Scientist: The target is a ParB/Sulfiredoxin domain-containing protein from Bacillota: MNETTQNTPDSQVVTMLDAGVLVPFQNQPFRVATDDEMDQLKESIQEYGVLSPLLARPLPNGSYEIVSGHRRKAACEALGITRLPVLVRPMTDDEAVILLVDSNIQREHILPSEKAFAYKMKMEAIKHQGKATSRQLVGKLEASDIVGQTSNESGRTVQRYIRLTCLIPSILQMVDEGRIAFNPAVEISYLTEEDQRLLKDEMDACQATPSLTQSRILKQMSQAGTLTREYLHHLLTEEKPNQRQKFFLNQEDVKKFFPPNYTPEQMHNTILLMLRNWQHKRGYNKNQPER

The starting minibinder is: MTEEERKKLLATLDSMVEEALQLIMDAQEGGMSEEIKLDIEQFKEKYTDKPEVQMLLDMDIDLNNPMQIFILSLMLFNMYS

Modelled complex:
């Protein structure tokens, strides 16, 4: 019985199920958006049917909880298709969470908030299983290192994503929109909820967001209980020495990568062109607003 | 190089460009604080064990210098993209 949750004779378990018995995974963090990719999925389903079966686990009440395929179910519902091919596998709650996360975490257009809550769910599932092995027995592997393995991310990065779940929703939305960078967002996550609301108000009023350095100052002040609206306003409107300066390229550090006859202006223009190309490629991959 | 290796290299270079640029901007904004020095050490630990960027280890660059890493990773991204 030790392999009941690992029984995978795939051709024997695909079943046509009514959409009405398929329930979404409770609290799954991955949004099902009505976007161009969903429209393309609907067109594919109309032309070819559902080519990859959904993955679901049976629940005690006779329904089936979707582990993979929430987008396919949404597409089928929009098209009026009520019978879906489903691979049914018994699995524990913790195994289902881990599989849900692992099947979605590599998605090209995953939002920071989705990733943050996915990592949190997987971390909790691994810790609940007691599968965070003793560091003494297997070396130095922490639960966060285990969580990050399927996405090739360090345990520190996993923990920093999980910190984003401590952001109030309005600030987390700004992170998803690319208005606040990841590192500042992690620092802001350590502010009290009250201070985060205050920060949100001042970011709106000043039309500014804190830099990483400013965010670290805000973290320290919030933890000391000394953060005020007046200070936030001052910080967000203060002209910083770095912001008044042009982006500085240390000529000694960069000139080794250019022909010896390049002027500083030529190096600058070339770097700007490379930055433009890099941002263009990132725009297609990150689904972020681009300047 | 296989297409899979190229995609993995580009993904790693993309992260390196973004993170090195942010380190440079933060250092220029607030100076080389102890927190920024720690961030540089974390950056080095994240990337020095990745086989797809061994070419950076073979070049004469200062891994403690985010500007050199930024320029080289940006150039390599443009070359392979």
């Amino acid at each position: 019985m030790n392999e009941t949750t690992q029984n995978t004779p795939d051709s024997q378990v695909v079943t046509m199920l009514d959409a009405g018995v398929l329930v979404p995974f409770q609290n799954q963090p991955f949004r099902v958006a009505t976007d161009d990719e969903m429209d393309q999925l609907k067109e594919s389903i109309q032309e070819y049917g559902v080519l990859s079966p959904l993955l679901a686990r049976p629940l005690p009440n006779g329904s089936y909880e979707i582990v993979s395929g929430h987008r396919r179910k949404a597409a089928c519902e929009a098209l009026g298709i009520t019978r879906l091919p489903v691979l049914v596998r018994p699995m524990t709650d913790d195994e289902a969470v881990i599989l849900l996360v692992d099947s979605n975490i590599q998605r090209e257009h995953i939002l920071p908030s989705e990733k943050a809550f996915a990592y949190k769910m997987k971390m909790e599932a691994i810790k609940h299983q007691g599968k965070a092995t003793s560091r003494q027995l297997v070396g130095k592997l922490e639960a966060s290192d285990i969580v990050g393995q399927t996405s090739n991310e360090s345990g520190r990065t996993v923990q920093r994503y999980i910190r984003l779940t401590c952001l109030i929703p309005s600030i987390l939305q700004m992170v998803d929109e690319g208005r606040i960078a990841f590192n500042p967002a992690v620092e802001i996550s350590y502010l009290t909820e009250e201070d985060q609301r205050l920060l949100k108000d001042e970011m709106d009023a000043c039309q500014a967001t804190p830099s990483l350095t400013q965010s670290r100052i805000l973290k320290q002040m919030s933890q000391a209980g000394t953060l005020t609206r007046e200070y936030l306003h001052h910080l967000l409107t203060e002209e910083k020495p770095n912001q008044r300066q042009k982006f500085f390229l240390n000529q000694e550090d960069v000139k080794k990568f250019f022909p010896p006859n390049y002027t500083p202006e030529q190096m600058h223009n070339t770097i700007l062109l490379m930055l433009r190309n890099w941002q263009h490629k990132r725009g297609y991959n990150k689904n972020q607003p681009e300047r | 190089m296989t297409e899979e290796e190229r995609k993995k290299l580009l993904a790693t270079l993309d992260s390196m460009v973004e993170e090195a640029l942010q380190l440079i901007m933060d250092a220029q904004e607030g100076g080389m604080s102890e927190e920024i020095k720690l961030d540089i050490e974390q950056f080095k630990e994240k990337y020095t064990d990745k086989p797809e960027v061994q070419m950076l280890l073979d070049m004469d660059i200062d891994l403690n210098n985010p500007m050199q890493i930024f320029i080289l990773s940006l150039m390599l991204f443009n070359m392979y993209s």

Colleague: All structures and outcomes here are predicted by a structural model, so they are plausible but have not been measured.

Scientist: What does p.Glu18Ala/p.Lys50Glu do to the binder?

Colleague: Glu18, in helix 1, lies against the target's Trp278 and forms a salt bridge with its Arg282. Lys50, in a loop, only grazes target Asn152. Predicted binding is about the same, so the starting design remains the parent sequence, the one we build on and compare against. Ala18 still meets Trp278, while Glu50 has no lasting partner. The salt bridge seems dispensable, perhaps because the binder's Asp14 also pairs with Arg282.

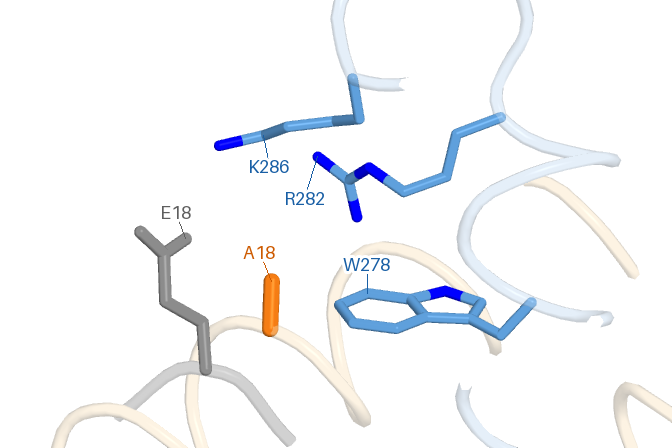
The p.Glu18Ala swap, with the old side chain gray, the new one orange, and target Trp278, Arg282 and Lys286 blue. Only one of the repeated predictions is pictured each time, with dashes for its possible hydrogen bonds; the discussion ignores those that don't recur across predictions.

Scientist: How about p.Asp26Asn/p.Gln42Asp?

Colleague: Asp26 in helix 1 rests on target Leu212, and Gln42 in helix 2 on target Arg156. The pair is expected to make little difference and is not kept. Asn26 holds the leucine contact. Asp42 forms a salt bridge with Arg156 and hydrogen bonds to target Ser154 and Thr157, while binder Asp39 gains a hydrogen bond to target Asn183. These contacts look favorable and do not explain the flat result.

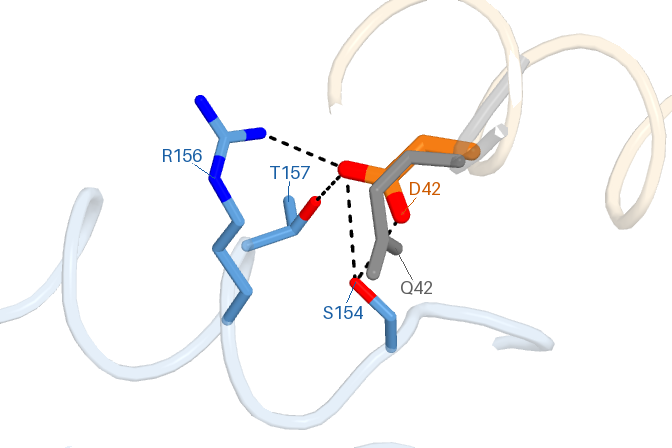
The p.Gln42Asp swap beside target Ser154, Arg156 and Thr157, with the old binder overlaid on the new pose.

Scientist: What happens with p.Asp14Leu/p.Asp60Phe?

Colleague: Asp14, in helix 1, hydrogen bonds to target Trp278 and pairs with target Arg282. Asp60, in a loop, bonds through its backbone to target Lys256. This candidate is a far poorer predicted binder and is dropped. It cannot be placed reliably on the target. Leucine could make neither of Asp14's polar interactions, which may be the cause, but the bulky phenylalanine could also be responsible.

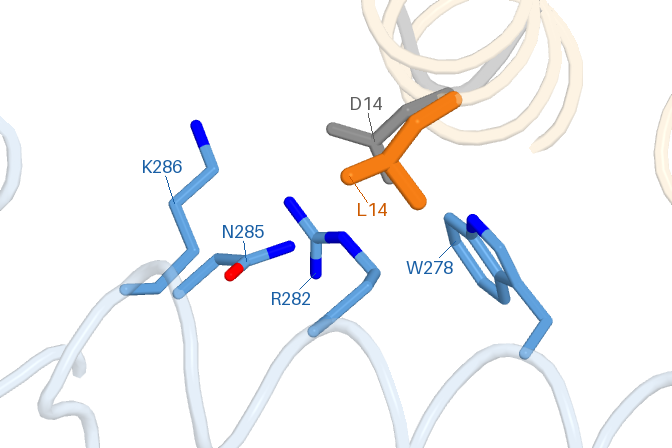
The p.Asp14Leu swap with target Trp278, Arg282, Asn285 and Lys286.

Scientist: And p.Ile24Val?

Colleague: Ile24, in helix 1, sits against the ring of target Phe247. Modelled binding hardly moves, and isoleucine stays. Valine, one carbon smaller, loses steady contact with the target, while binder Lys46 picks up target Glu153 and the backbone of Asn152. Either the lost contact matters little or the new ones offset it.

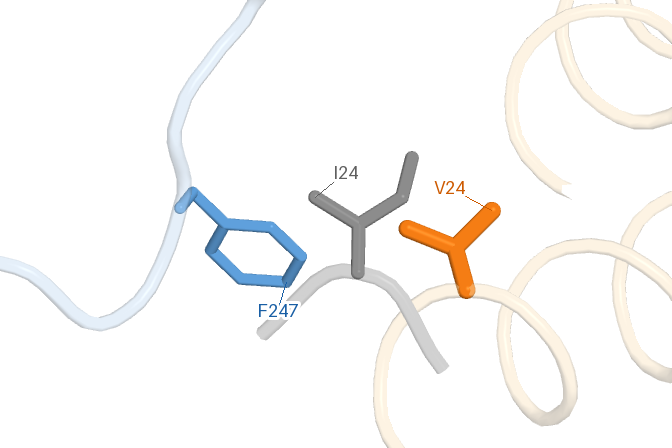
The p.Ile24Val swap next to target Phe247.

Scientist: What comes of p.Glu29Asp/p.Ile40Leu?

Colleague: Glu29 in helix 1 hydrogen bonds to target Ser211, and Ile40 in helix 2 has no regular target partner. The prediction is essentially unchanged, so neither swap is retained. Asp29 still reaches Ser211, suggesting that either acid serves. Elsewhere, binder Gln42 and Gln68 gain hydrogen bonds to target Thr157 and the Asp253 backbone, respectively, while binder Ile61 and Ile71 come away from target Phe257.

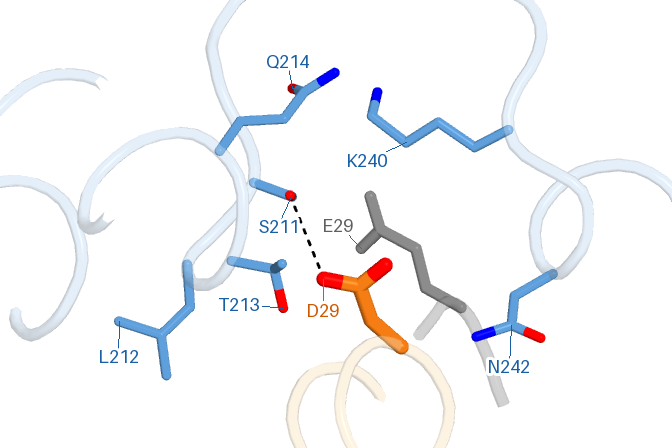
The p.Glu29Asp swap among target residues including Ser211, Leu212, Thr213 and Gln214.

Scientist: How does p.Asp26Phe/p.Met67Phe fare?

Colleague: Asp26 touches target Leu212, and Met67, in helix 4, nestles among target Leu249, Asp253 and Val254. Together the swaps are expected to hurt, and they are set aside. Phe26 spreads across target Arg160, Leu212 and Arg216, but Phe67 misses Val254. A rigid ring may fit less well than flexible methionine, or removing an acid near two arginines may be costly. This candidate cannot separate the two.

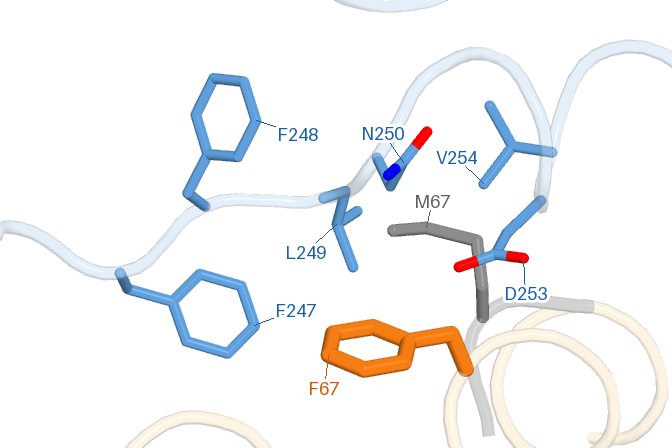
The p.Met67Phe swap with target residues including Phe247, Leu249, Asp253 and Val254.

Scientist: What about p.Asp60Gly?

Colleague: Asp60 makes that backbone hydrogen bond from its loop to target Lys256. Predicted binding stays level, and the parent sequence stands. Glycine keeps the bond, which needs no side chain. Binder Gln68 gains a bond to the target's Asp253 backbone, while binder Ile61 and Ile71 lose target Phe257. Simply losing the Asp60 side chain therefore seems unlikely to explain the p.Asp14Leu/p.Asp60Phe result.

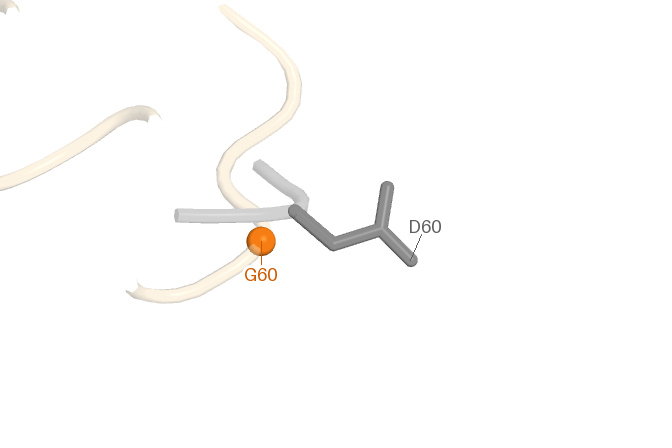
The p.Asp60Gly swap, with the old binder overlaid on the new pose and no target residue near enough to draw.

Scientist: And p.Leu72Gly?

Colleague: Leu72, in helix 4, leans on target Phe257. The swap is expected to be roughly neutral and is not adopted. Gly72 only brushes the ring. Since glycine also tends to destabilize helices, this tolerance suggests that the leucine contributes little here.

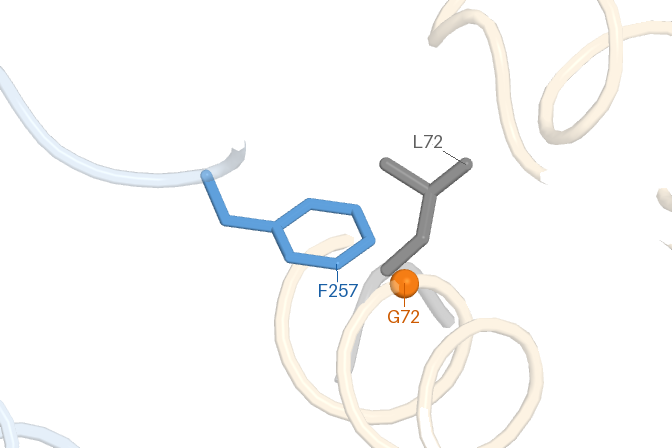
The p.Leu72Gly swap beside target Phe257.

Scientist: What does p.Gln28Ser/p.Asn78Gln give?

Colleague: Gln28, in helix 1, lies against target Phe247 and Phe248 and hydrogen bonds to the latter's backbone. Asn78, in helix 4, touches target Met274 and bonds to its backbone and to target Asn277. The result is a poorer predicted binder, which is not kept. Ser28 has no stable contact, and Gln78 retains only the Asn277 bond. Bonds to backbone demand precise reach, so serine may be too short and glutamine too long, though their shares of the loss are unknown.

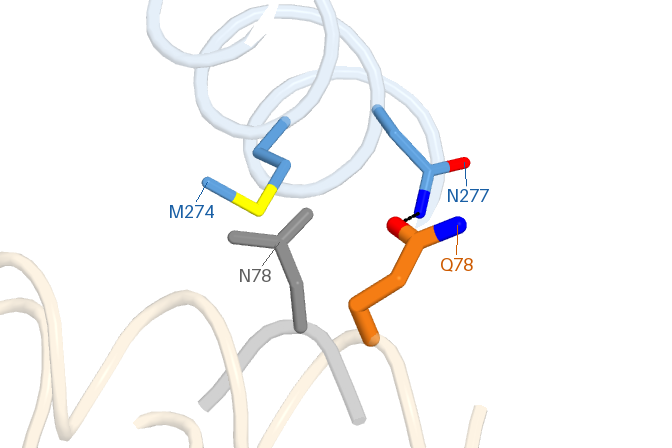
The p.Asn78Gln swap with target Met274 and Asn277.

Scientist: What about p.Gln28Glu alone?

Colleague: It replaces the same glutamine at target Phe247 and Phe248. It is expected to hurt, so Gln28 stays. Glu28 finds no steady partner and the binder shifts, separating its Asp39 from target Arg156 and its Met67 from target Val254. Glutamate is similar in size but is charged and lacks the amide's hydrogen bond donor, so this site probably needs the neutral amide.

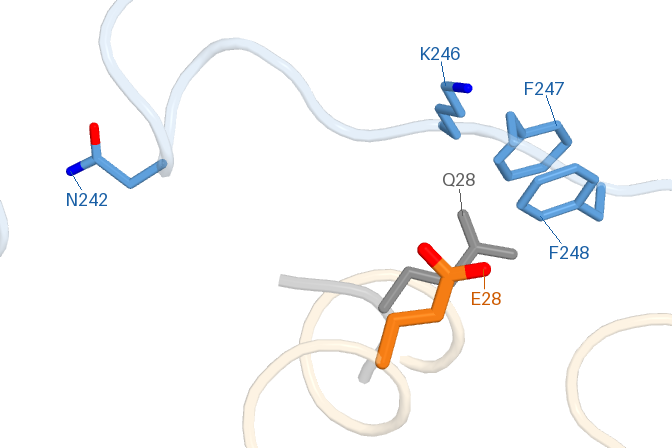
The p.Gln28Glu swap near target Asn242, Lys246, Phe247 and Phe248.

Scientist: How does p.Ser33Asp/p.Gln42Asp compare?

Colleague: Ser33, in a loop, has no consistent target contact, and Gln42 rests on target Arg156. This is a better predicted binder and becomes the parent sequence. Asp33 forms a salt bridge with target Arg216. Asp42 again engages target Ser154, Arg156 and Thr157, and binder Asp39 bonds to target Asn183. Because Asp42 brings no gain alongside Asn26, the Arg216 bridge is a tempting explanation, but neither swap appears alone and both may be needed.

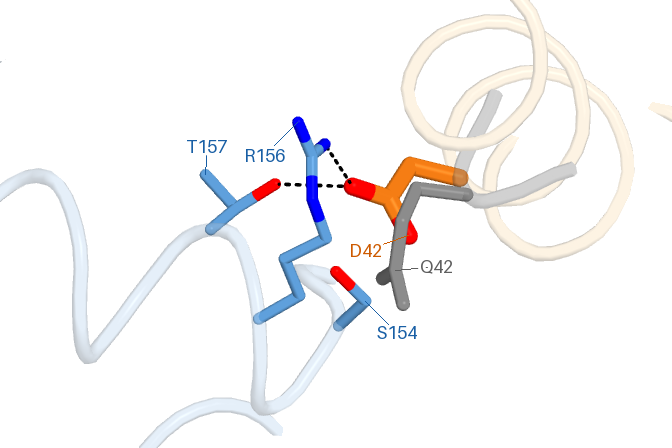
The p.Gln42Asp swap facing target Ser154, Arg156 and Thr157, with the old binder superimposed on the new pose.

Scientist: What does p.Ile24Val do in this background?

Colleague: Ile24 still lies on target Phe247. Again there is no appreciable predicted change, and isoleucine is retained. This time valine keeps the ring contact. Binder Asn78 settles against target Asn277, while binder Glu35 and Asp39 lose target Arg216 and Asn183, respectively. Either branched side chain appears adequate at position 24.

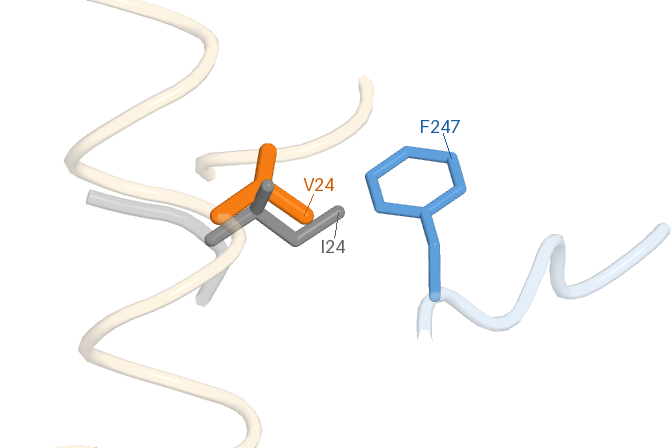
The p.Ile24Val swap alongside target Phe247.

Scientist: And p.Ile71Val/p.Leu74Phe?

Colleague: Both sit in helix 4, where Ile71 meets target Val254, Phe257 and Ile271, and Leu74 meets target Met274, Leu275 and Trp278. The pair is expected to hurt badly and is discarded. No dependable bound arrangement emerges, so the reason is uncertain. This hydrophobic surface may require a close fit, with valine leaving a gap, phenylalanine crowding its neighbors, or both.

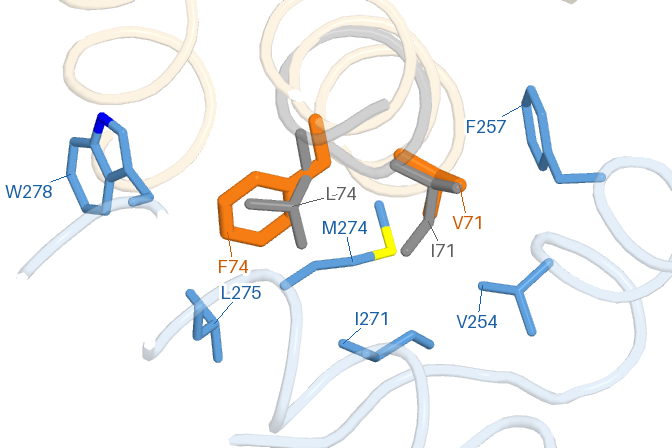
The p.Ile71Val/p.Leu74Phe swaps amid target Val254, Phe257, Ile271, Met274, Leu275 and Trp278.

Scientist: What follows from p.Ile61Ala?

Colleague: Ile61 reaches from a loop onto target Phe257. The swap is expected to help and joins the parent sequence. Ala61 only skims the ring, but binder Asp60 gains a salt bridge with target Lys256. Binder Gln68 bonds to the target's Asp253 backbone, and binder Gln28 closes against target Phe248. Meanwhile, binder Glu35, Lys46 and Met59 lose contacts. A smaller side chain may let the loop settle where its acid can reach the lysine.

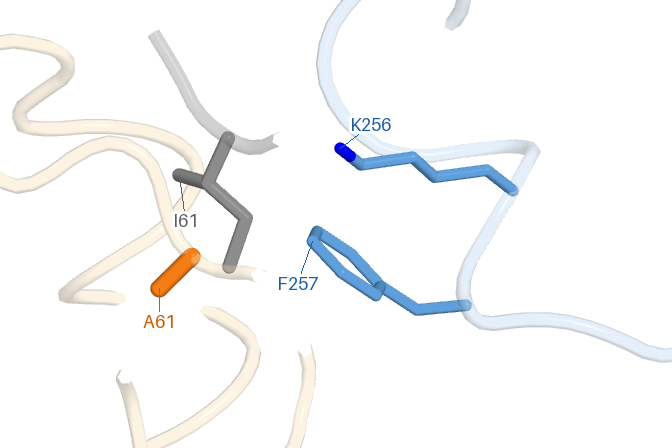
The p.Ile61Ala swap near target Lys256 and Phe257.

Scientist: How about p.Leu38Glu?

Colleague: Leu38, in helix 2, lies along target Arg156. The candidate is a poorer predicted binder, so leucine stays. Glu38 keeps that contact and adds a salt bridge, but binder Glu45 leaves target Ser154 and binder Asp60 loses its bridge to target Lys256. Binder Gln68 trades the target's Asp253 backbone for Lys256. With binder Asp39 and Asp42 already near Arg156, another acid may crowd too much negative charge together.

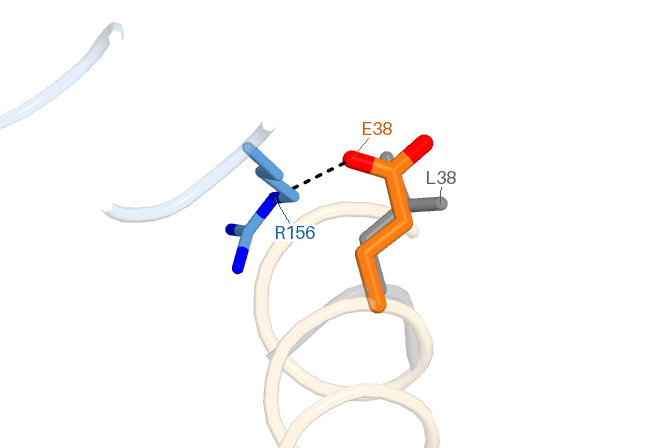
The p.Leu38Glu swap beside target Arg156.

Scientist: And p.Gly30Ala?

Colleague: Gly30, in helix 1, makes glancing contact with target Thr213. Alanine gives a better predicted binder and is carried forward. It lightly touches target Leu212, Thr213 and Arg216, and binder Lys46 gains a hydrogen bond to target Asn152, backbone to backbone. Alanine favors helices more than glycine does, so a steadier helix may matter as much as these faint contacts.

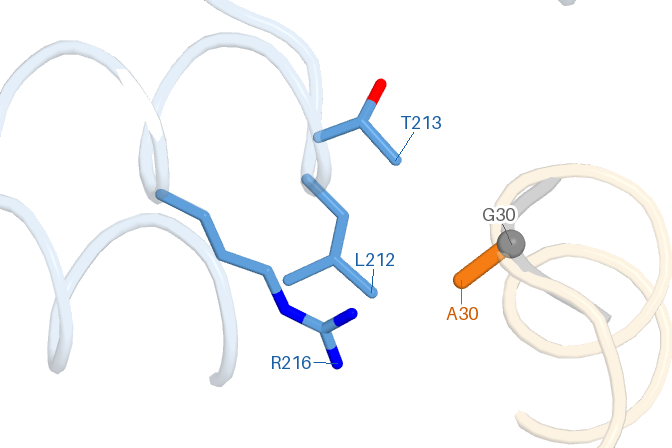
The p.Gly30Ala swap with target Leu212, Thr213 and Arg216.

Scientist: Which candidate ranks highest overall?

Colleague: The one carrying p.Gly30Ala/p.Ser33Asp/p.Gln42Asp/p.Ile61Ala, a far better predicted binder than the start: MTEEERKKLLATLDSMVEEALQLIMDAQEAGMDEEIKLDIEDFKEKYTDKPEVQMLLDMDADLNNPMQIFILSLMLFNMYS

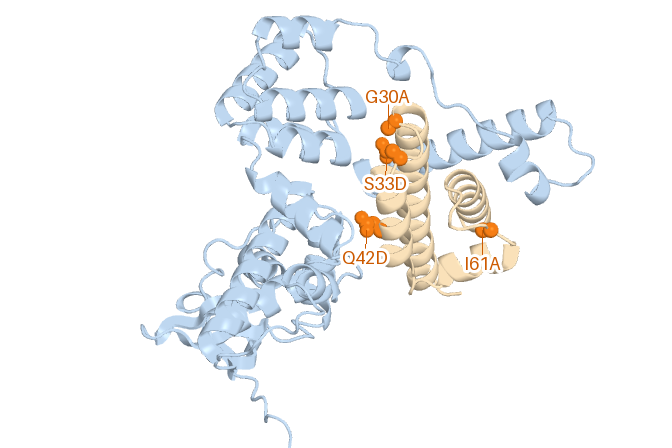
The whole final complex, with the target pale blue, the binder pale orange, and side chains that differ from the start as orange spheres.

Scientist: So what does this target want from a binder?

Colleague: The predictions favor a closely fitted hydrophobic face on helix 4, where binder Met67, Phe70, Ile71, Leu74, Met75 and Phe77 cover a target surface that includes Val254, Phe257, Met274, Leu275 and Trp278. They also favor neutral amides that reach the target's backbone, most clearly binder Gln28 and possibly Asn78.

Around these, they favor binder acids facing the target's basic residues: Asp14 at Arg282, Asp33 at Arg216, Asp39 and Asp42 at Arg156, and Asp60 at Lys256. Alanine is preferred at binder positions 30 and 61, while 18, 24 and 72 tolerate smaller side chains.

They argue against glutamate at binder position 28 or 38. Less certainly, because these swaps come in pairs, they also discourage replacing the acids at 14, 26 and 60 with large hydrophobic residues, or resizing the side chains at 28, 67, 71, 74 and 78.